The target is the flagellar assembly protein FliW from Anaerovorax, possibly a single domain of it.

Target sequence: MKVNTKYFGELEINTEEVLSFTEGLFGFESEKQFILIRFDDDTILCLQSLKESELAFIVMNPFHLFPNYTPMLSNSELQDLDATTSTDLFYYVIAVIHEPFQNTTINLKCPIAVNPEKKKAKQVILENSNYAMRETIVSVEEKEGLSCSY

The site is a largely hydrophobic surface formed by strand residues I37, I44, C46, I58 and M60, loop residues F8, F39, I97 and I137, and helical residues L65 and F101. The acidic loop residues D40, D41 and E99 border it. The starting design is a 93-residue minibinder that meets this surface mainly with helices 1, 4 and 5.

Starting binder: EKTFFDYLEEYAKKKGNGKLEEVIKMAKEIIKDAKDDSDVRDALRRILSKADGLTSEIKEDLQKFVSSADEEELRKKAPFILLYIILFILARQ

This is the structural model for those sequences.
Amino acid sequence: MKVNTKYFGELEINTEEVLSFTEGLFGFESEKQFILIRFDDDTILCLQSLKESELAFIVMNPFHLFPNYTPMLSNSELQDLDATTSTDLFYYVIAVIHEPFQNTTINLKCPIAVNPEKKKAKQVILENSNYAMRETIVSVEEKEGLSCSY
Amino acid sequence: EKTFFDYLEEYAKKKGNGKLEEVIKMAKEIIKDAKDDSDVRDALRRILSKADGLTSEIKEDLQKFVSSADEEELRKKAPFILLYIILFILARQ
């Protein structure tokens, strides 16, 4: 199928890759259908609306930078995604590219959970977590040198 | 199947933008090298010097990070750095 995209103009995509967001995204609840366009790997992706060409989000695999990330969904959230456990799902987090680059953040608090078999997706809030909505991707410099620097 | 950078390369070719094509080709090599655990610092410096679509302020900010981060951090963050470069070049086209 053909999709008008924010960054590439018109693209031909496989209809089997369309994700259904039954409740949309926070702030964009009327947008029900998106595709994921991968970079060269699964680290960064573009989540592109099918209907609104200017509506696209940069998302990333949170486990790339935060390997101990542990999203846990409620039973109702799992049921909405036709999933049995939180580990049955793929997770992506919206990245906000900021100037300067060091201010770039990801939303670990509100991941997008995807059932890859059902092609269903939902943005959720991890209410019982200390994860940040604006977690910087740049590590604290000189951590290894803290004990040596003084 | 095609990736973000494959679509960008096709877009740059259709627009006749040879400088953007070169930047995208350099970006693809940096991501490949990062996956192979190669040091990517010098390649990131080279792509920044060729990225004519960026302001001097953006180049300085990125060069500061590329110079101060350790090798592992650069490999992990290279996709974000490359995305940042390319999106700002596209915004100026």

All structures and effects on binding are computed, and none has been measured. Each step swaps one or two binder residues in the current lead and is judged against that lead.

## Step 1: Positions 73 and 80

E73->Q/F80->Y changes binder helix 5 in two places. E73 has no lasting contact with the target, while F80 sits among target I44, M60, L65, F101 and I137.

The result is a poorer predicted binder and is set aside. It has no reliable modelled pose from which to read new contacts. Burying a tyrosine hydroxyl among nonpolar side chains could be costly, but the two swaps cannot be separated.

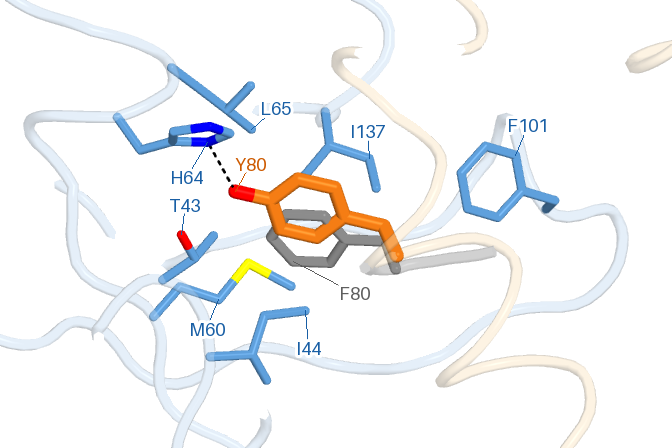
F80->Y near target I44, M60, L65, F101 and I137, with the old side chain in gray, the new one in orange and target residues in blue. Only one of the repeated predictions is pictured each time, with dashes for its possible hydrogen bonds; only those that persist from model to model count as bonds in the text.

## Step 2: Position 4

F4->M replaces a helix 1 ring that touches target F8, F39 and C46. The backbone here hydrogen-bonds to that of target R38.

Predicted binding is about the same, so the starting design remains the current lead. Methionine keeps those contacts and also reaches target I37, R38 and L45, while binder L87 picks up target I58. A flexible hydrophobic chain seems able to stand in for the ring, though the added contacts bring no clear gain.

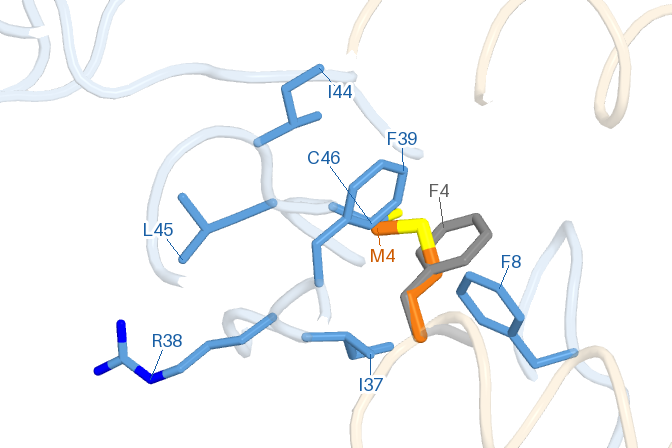
F4->M beside target F8, I37, R38, F39 and C46.

## Step 3: Position 84

Y84->M swaps out a helix 5 tyrosine that rests against target I97 and F101.

This variant is a far poorer predicted binder and is dropped. The model cannot place it with confidence. Methionine is hydrophobic but has neither a flat ring nor a hydroxyl, and this part of the site may need one or both.

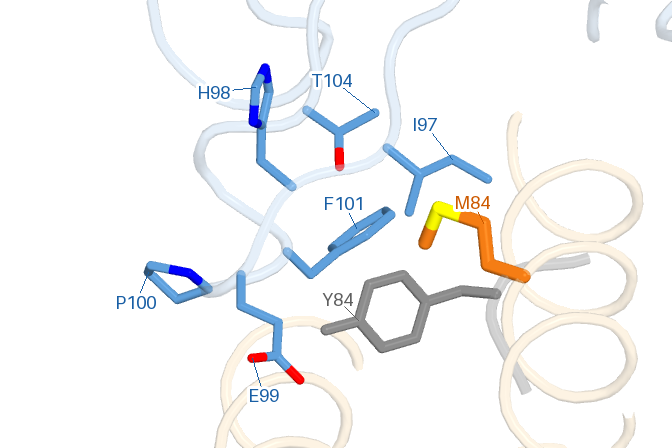
Y84->M among target I97, H98, E99, P100 and F101.

## Step 4: Position 79

P79->K puts lysine in helix 5, where proline touches target I44.

The swap gives a better predicted binder, which becomes the current lead. K79 lies against target D40 and forms salt bridges with D40 and D41. Elsewhere, binder L87 gains target I58, and binder K35 no longer rests on target D41. Pairing a positive charge with this acidic loop is the likely benefit.

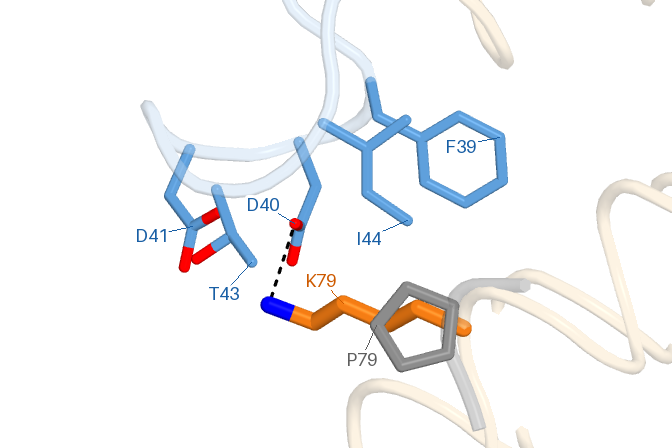
P79->K near target F39, D40, D41 and I44.

## Step 5: Position 61

D61->A trims a helix 4 aspartate that lies against target P100.

A far poorer predicted binder results, with no dependable pose, and D61 stays. The modest contact with P100 does not explain so large a loss. The carboxylate may help organize the binder locally, but that is conjecture.

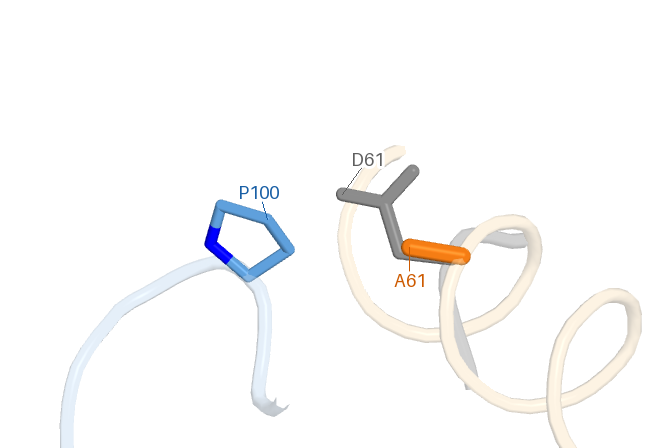
D61->A next to target P100.

## Step 6: Positions 77 and 80

K77->G/F80->Y alters two helix 5 residues. K77 hydrogen-bonds to the backbone of target I137 and forms a salt bridge with target E142. F80 contacts target I44, M60, F101 and I137.

The pair makes a far poorer predicted binder and is not kept. Its position on the target is uncertain. Glycine removes the lysine's polar side chain and tends to loosen helices, while tyrosine again brings a hydroxyl to a nonpolar pocket. Either change could be responsible.

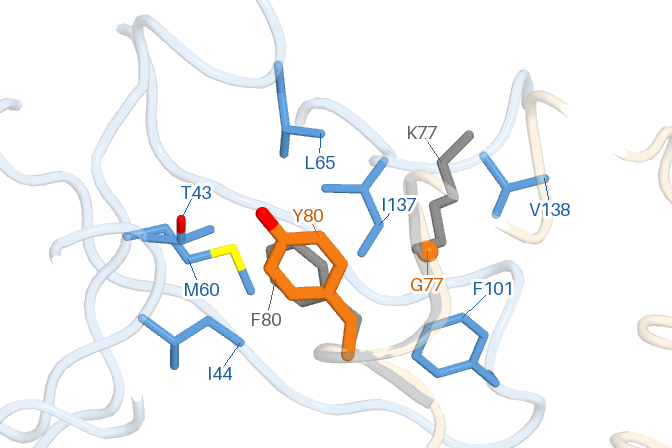
K77->G/F80->Y near target I44, M60, L65, F101, I137 and V138.

## Step 7: Position 4

F4->M returns, now in a lead carrying K79. F4 still touches target F8, F39 and C46, with its backbone bonded to target R38.

This time the design is a better predicted binder and takes over as the current lead. M4 makes the same contacts as in step 2. Binder F5 gains target D40, binder K77 settles against target I137, and binder F65 trades target L146 for Q102. The methionine's own contacts do not explain the different outcome. Its value may depend on K79, which meets the same stretch of the target.

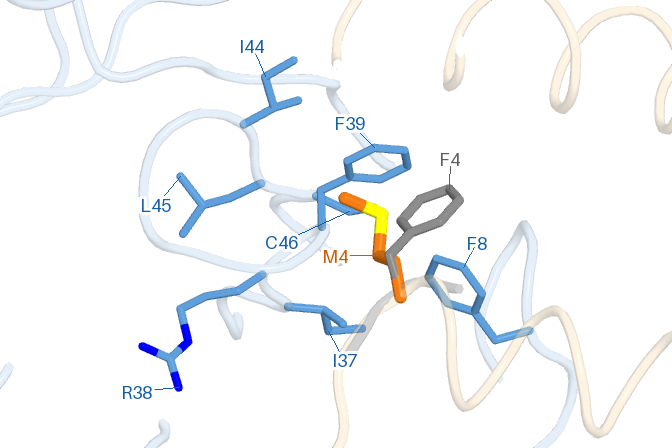
F4->M with target F8, I37, R38, F39, L45 and C46.

## Step 8: Position 82

L82->E introduces an acid in helix 5, where leucine only grazes target F39.

The design becomes a far poorer predicted binder, so L82 is retained. No trustworthy pose emerges. Glutamate would put negative charge beside a hydrophobic ring and near the target's D40 and D41, and it might also disturb the binder's own packing.

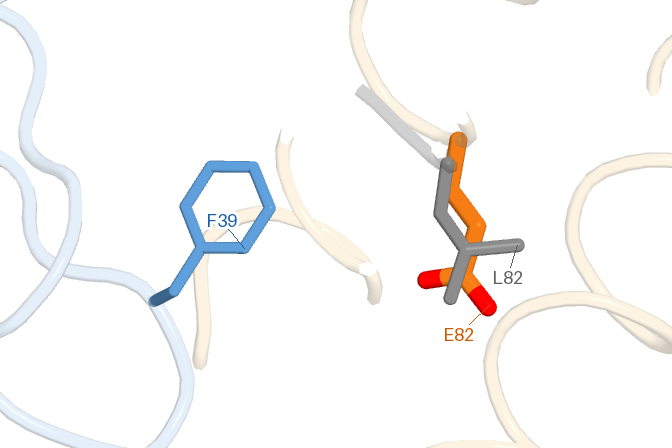
L82->E beside target F39.

## Step 9: Positions 70 and 84

D70->S/Y84->I combines a loop swap with one in helix 5. D70 has only a marginal contact with target E142. Y84 rests on target I97 and F101 and, in this lead, hydrogen-bonds to the backbone of target H98 and F101.

The combination is a far poorer predicted binder and goes no further. The model finds no convincing placement. Isoleucine cannot supply the tyrosine's side-chain hydrogen bonds, which makes it the likelier cause given step 3, although this step does not isolate it.

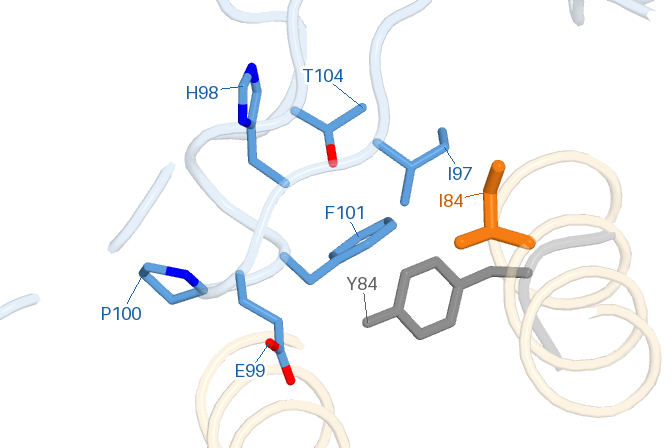
Y84->I near target I97, H98, F101 and T104.

## Step 10: Position 79

K79->Y replaces the lysine that touches target F39 and D40 and forms salt bridges with D40 and D41.

Tyrosine yields a far poorer predicted binder, and lysine stays. Y79 contacts target F39, T43 and I44 and hydrogen-bonds to D41. Binder K35 forms salt bridges with both target aspartates, and binder F65 shifts from target Q102 back to L146. These contacts apparently cannot replace a positive charge at position 79, and the bulky ring may also fit awkwardly.

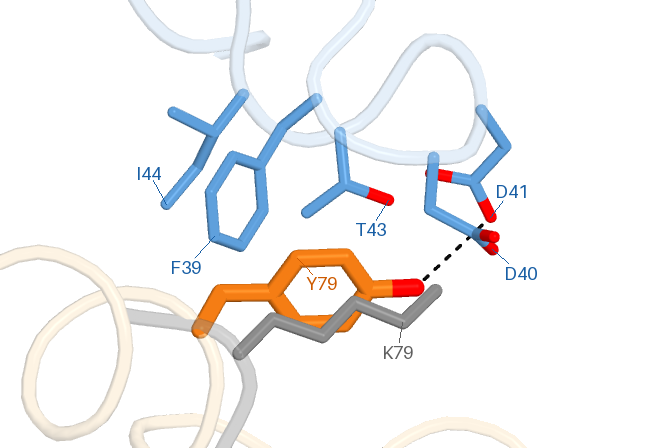
K79->Y near target F39, D40, D41, T43 and I44.

## Step 11: Positions 80 and 91

F80->L/A91->E changes helix 5 twice. F80 currently touches target I44, F101 and I137, whereas A91 makes no consistent target contact.

Together they give a better predicted binder, and both enter the current lead. L80 keeps the ring's partners and adds target M60, while E91 remains clear of the target. Leucine may fit the pocket more comfortably while keeping it nonpolar. However, E91 could help by changing the helix or the binder's overall charge, so neither swap can take sole credit.

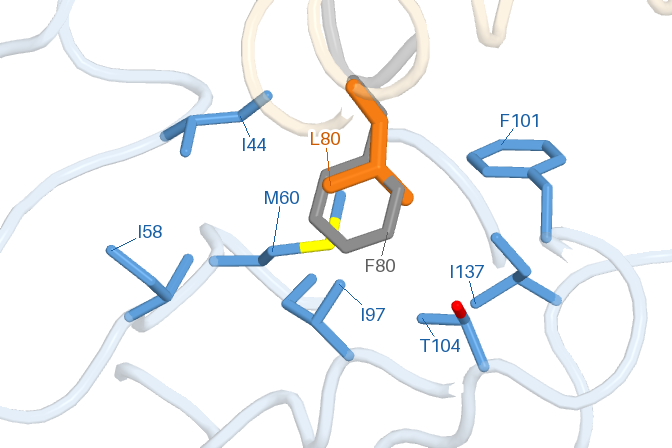
F80->L among target I44, M60, F101 and I137.

## Step 12: Position 84

Y84->L removes the ring that lies against target I97 and F101, along with the hydroxyl that can bond to the backbone of target H98 and F101.

The outcome is a far poorer predicted binder with an unresolved pose, and it is discarded. Methionine, isoleucine and leucine have now all accompanied large losses here. Hydrophobicity alone seems insufficient, though these swaps do not distinguish the ring's role from the hydroxyl's.

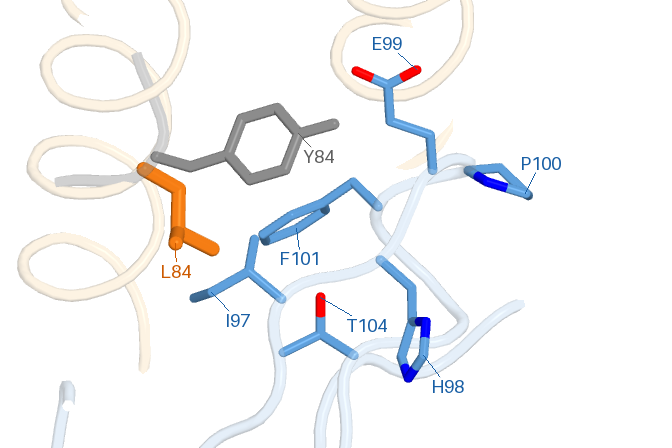
Y84->L near target I97, H98, P100 and F101.

## Step 13: Position 73

E73->M replaces a helix 5 glutamate that just brushes target V138 and S139.

Predicted binding hardly moves, and the current lead stands. M73 only skims target V138. Binder Y84 gains a hydrogen bond to target E99, binder K77 loses target L65, and binder E1 approaches the like-charged target E17. Position 73 seems too peripheral for a hydrophobic side chain to add much.

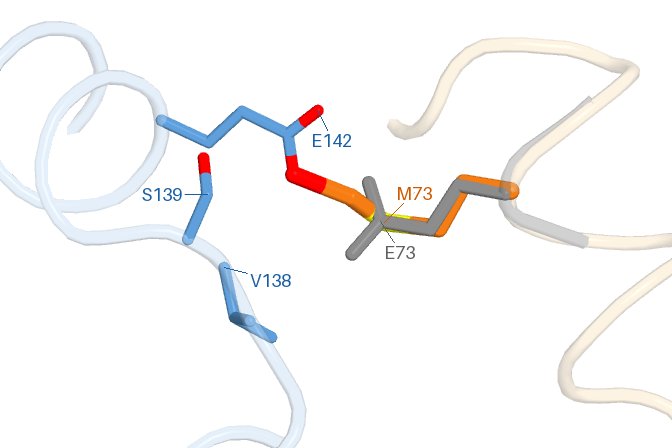
E73->M near target V138, S139 and E142.

## Step 14: Position 79

K79->S puts a small, neutral side chain in place of the lysine that contacts target F39 and pairs with D40 and D41.

This is a poorer predicted binder, so K79 is kept. Serine hydrogen-bonds to target D41 and touches I44. Binder T3 gains target F39 and a hydrogen bond to D40, and binder L83 gains target I44. With proline, tyrosine and serine all trailing lysine, its charge and reach probably matter more than simply offering a hydrogen bond.

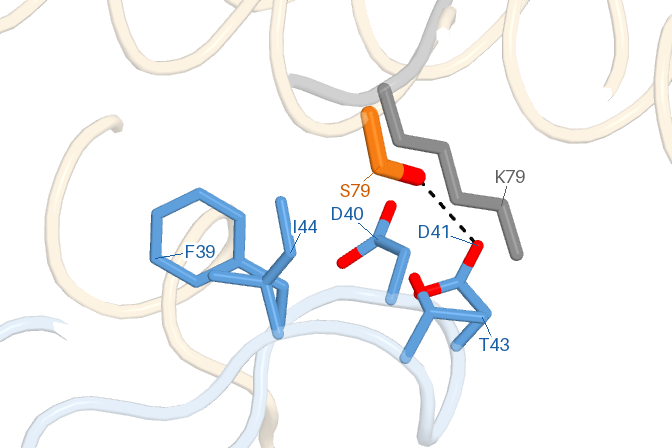
K79->S near target D40, D41, T43 and I44.

## Step 15: Position 5

F5->L reduces a helix 1 side chain that lies against target F39 and D40.

The result is a far better predicted binder and becomes the current lead. L5 still touches target F39 and now makes a backbone-to-backbone hydrogen bond with it. Binder L82 and I86 also close in on that ring, while binder M4 loses target L45. The smaller side chain may let the backbones approach and leave room for helix 5 to enclose F39.

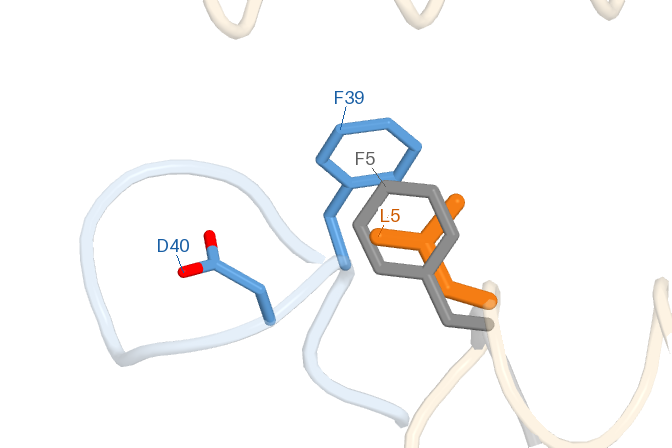
F5->L beside target F39 and D40.

## Step 16: Position 70

D70->S neutralizes a binder loop residue that sits near the like-charged target E142.

The variant is neither a better nor a poorer predicted binder, and D70 stays. Serine has no persistent target contact. Any repulsion here is probably weak and screened by solvent. The result also points to Y84->I as the cause of the loss in step 9, although the lead has changed since then.

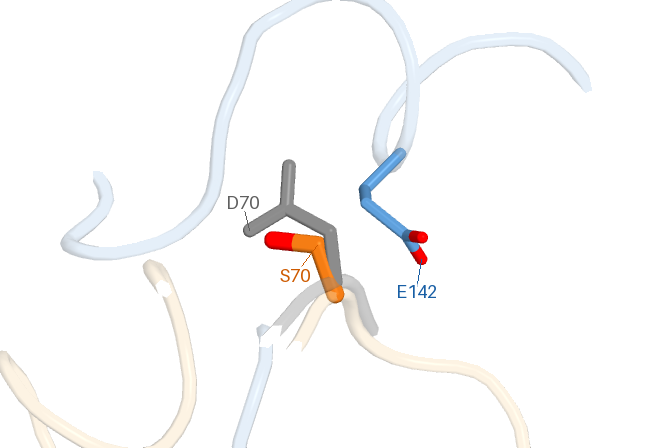
D70->S near target E142.

## The final design

The best design overall comes from step 15 and carries F4->M/F5->L/P79->K/F80->L/A91->E. It is a far better predicted binder than the starting design, and its interface is modelled with confidence.

Final binder: EKTMLDYLEEYAKKKGNGKLEEVIKMAKEIIKDAKDDSDVRDALRRILSKADGLTSEIKEDLQKFVSSADEEELRKKAKLILLYIILFILERQ

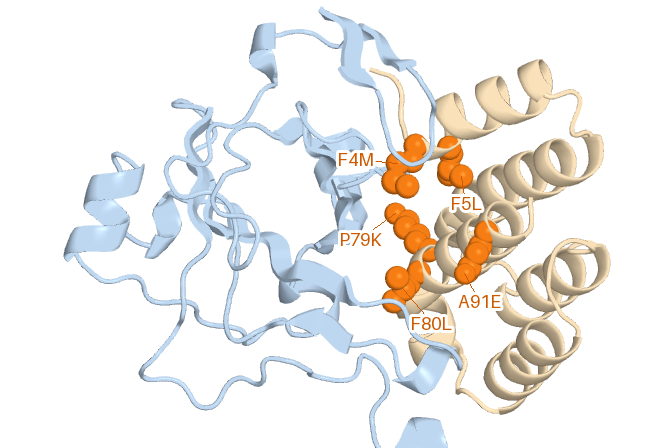
The final complex, with the target in pale blue, the binder in pale orange and side chains that differ from the start as orange spheres.

## What the target wants

The predictions favor nonpolar side chains around target F39, supplied by binder M4, L5, L82, L83 and I86. Methionine and leucine suit positions 4 and 5, whose backbones bond to target R38 and F39, although methionine helps only once K79 is present. Next to this cluster, target D40 and D41 favor lysine at binder position 79.

Toward target F101, the predictions favor tyrosine at binder position 84, combining ring packing with hydrogen bonds to the target backbone. The pocket of target I44, M60, F101 and I137 accepts phenylalanine or leucine at binder position 80, with leucine's apparent advantage seen only alongside E91. Binder D61 is worth keeping, and so probably is K77, which bonds to the backbone of target I137.

The predictions argue against aliphatic residues at binder position 84, neutral ones at 79, glutamate at 82 and alanine at 61. Tyrosine at 80 and glycine at 77 are suspect, though neither is tested alone. The single swaps at peripheral positions 70 and 73 make little predicted difference.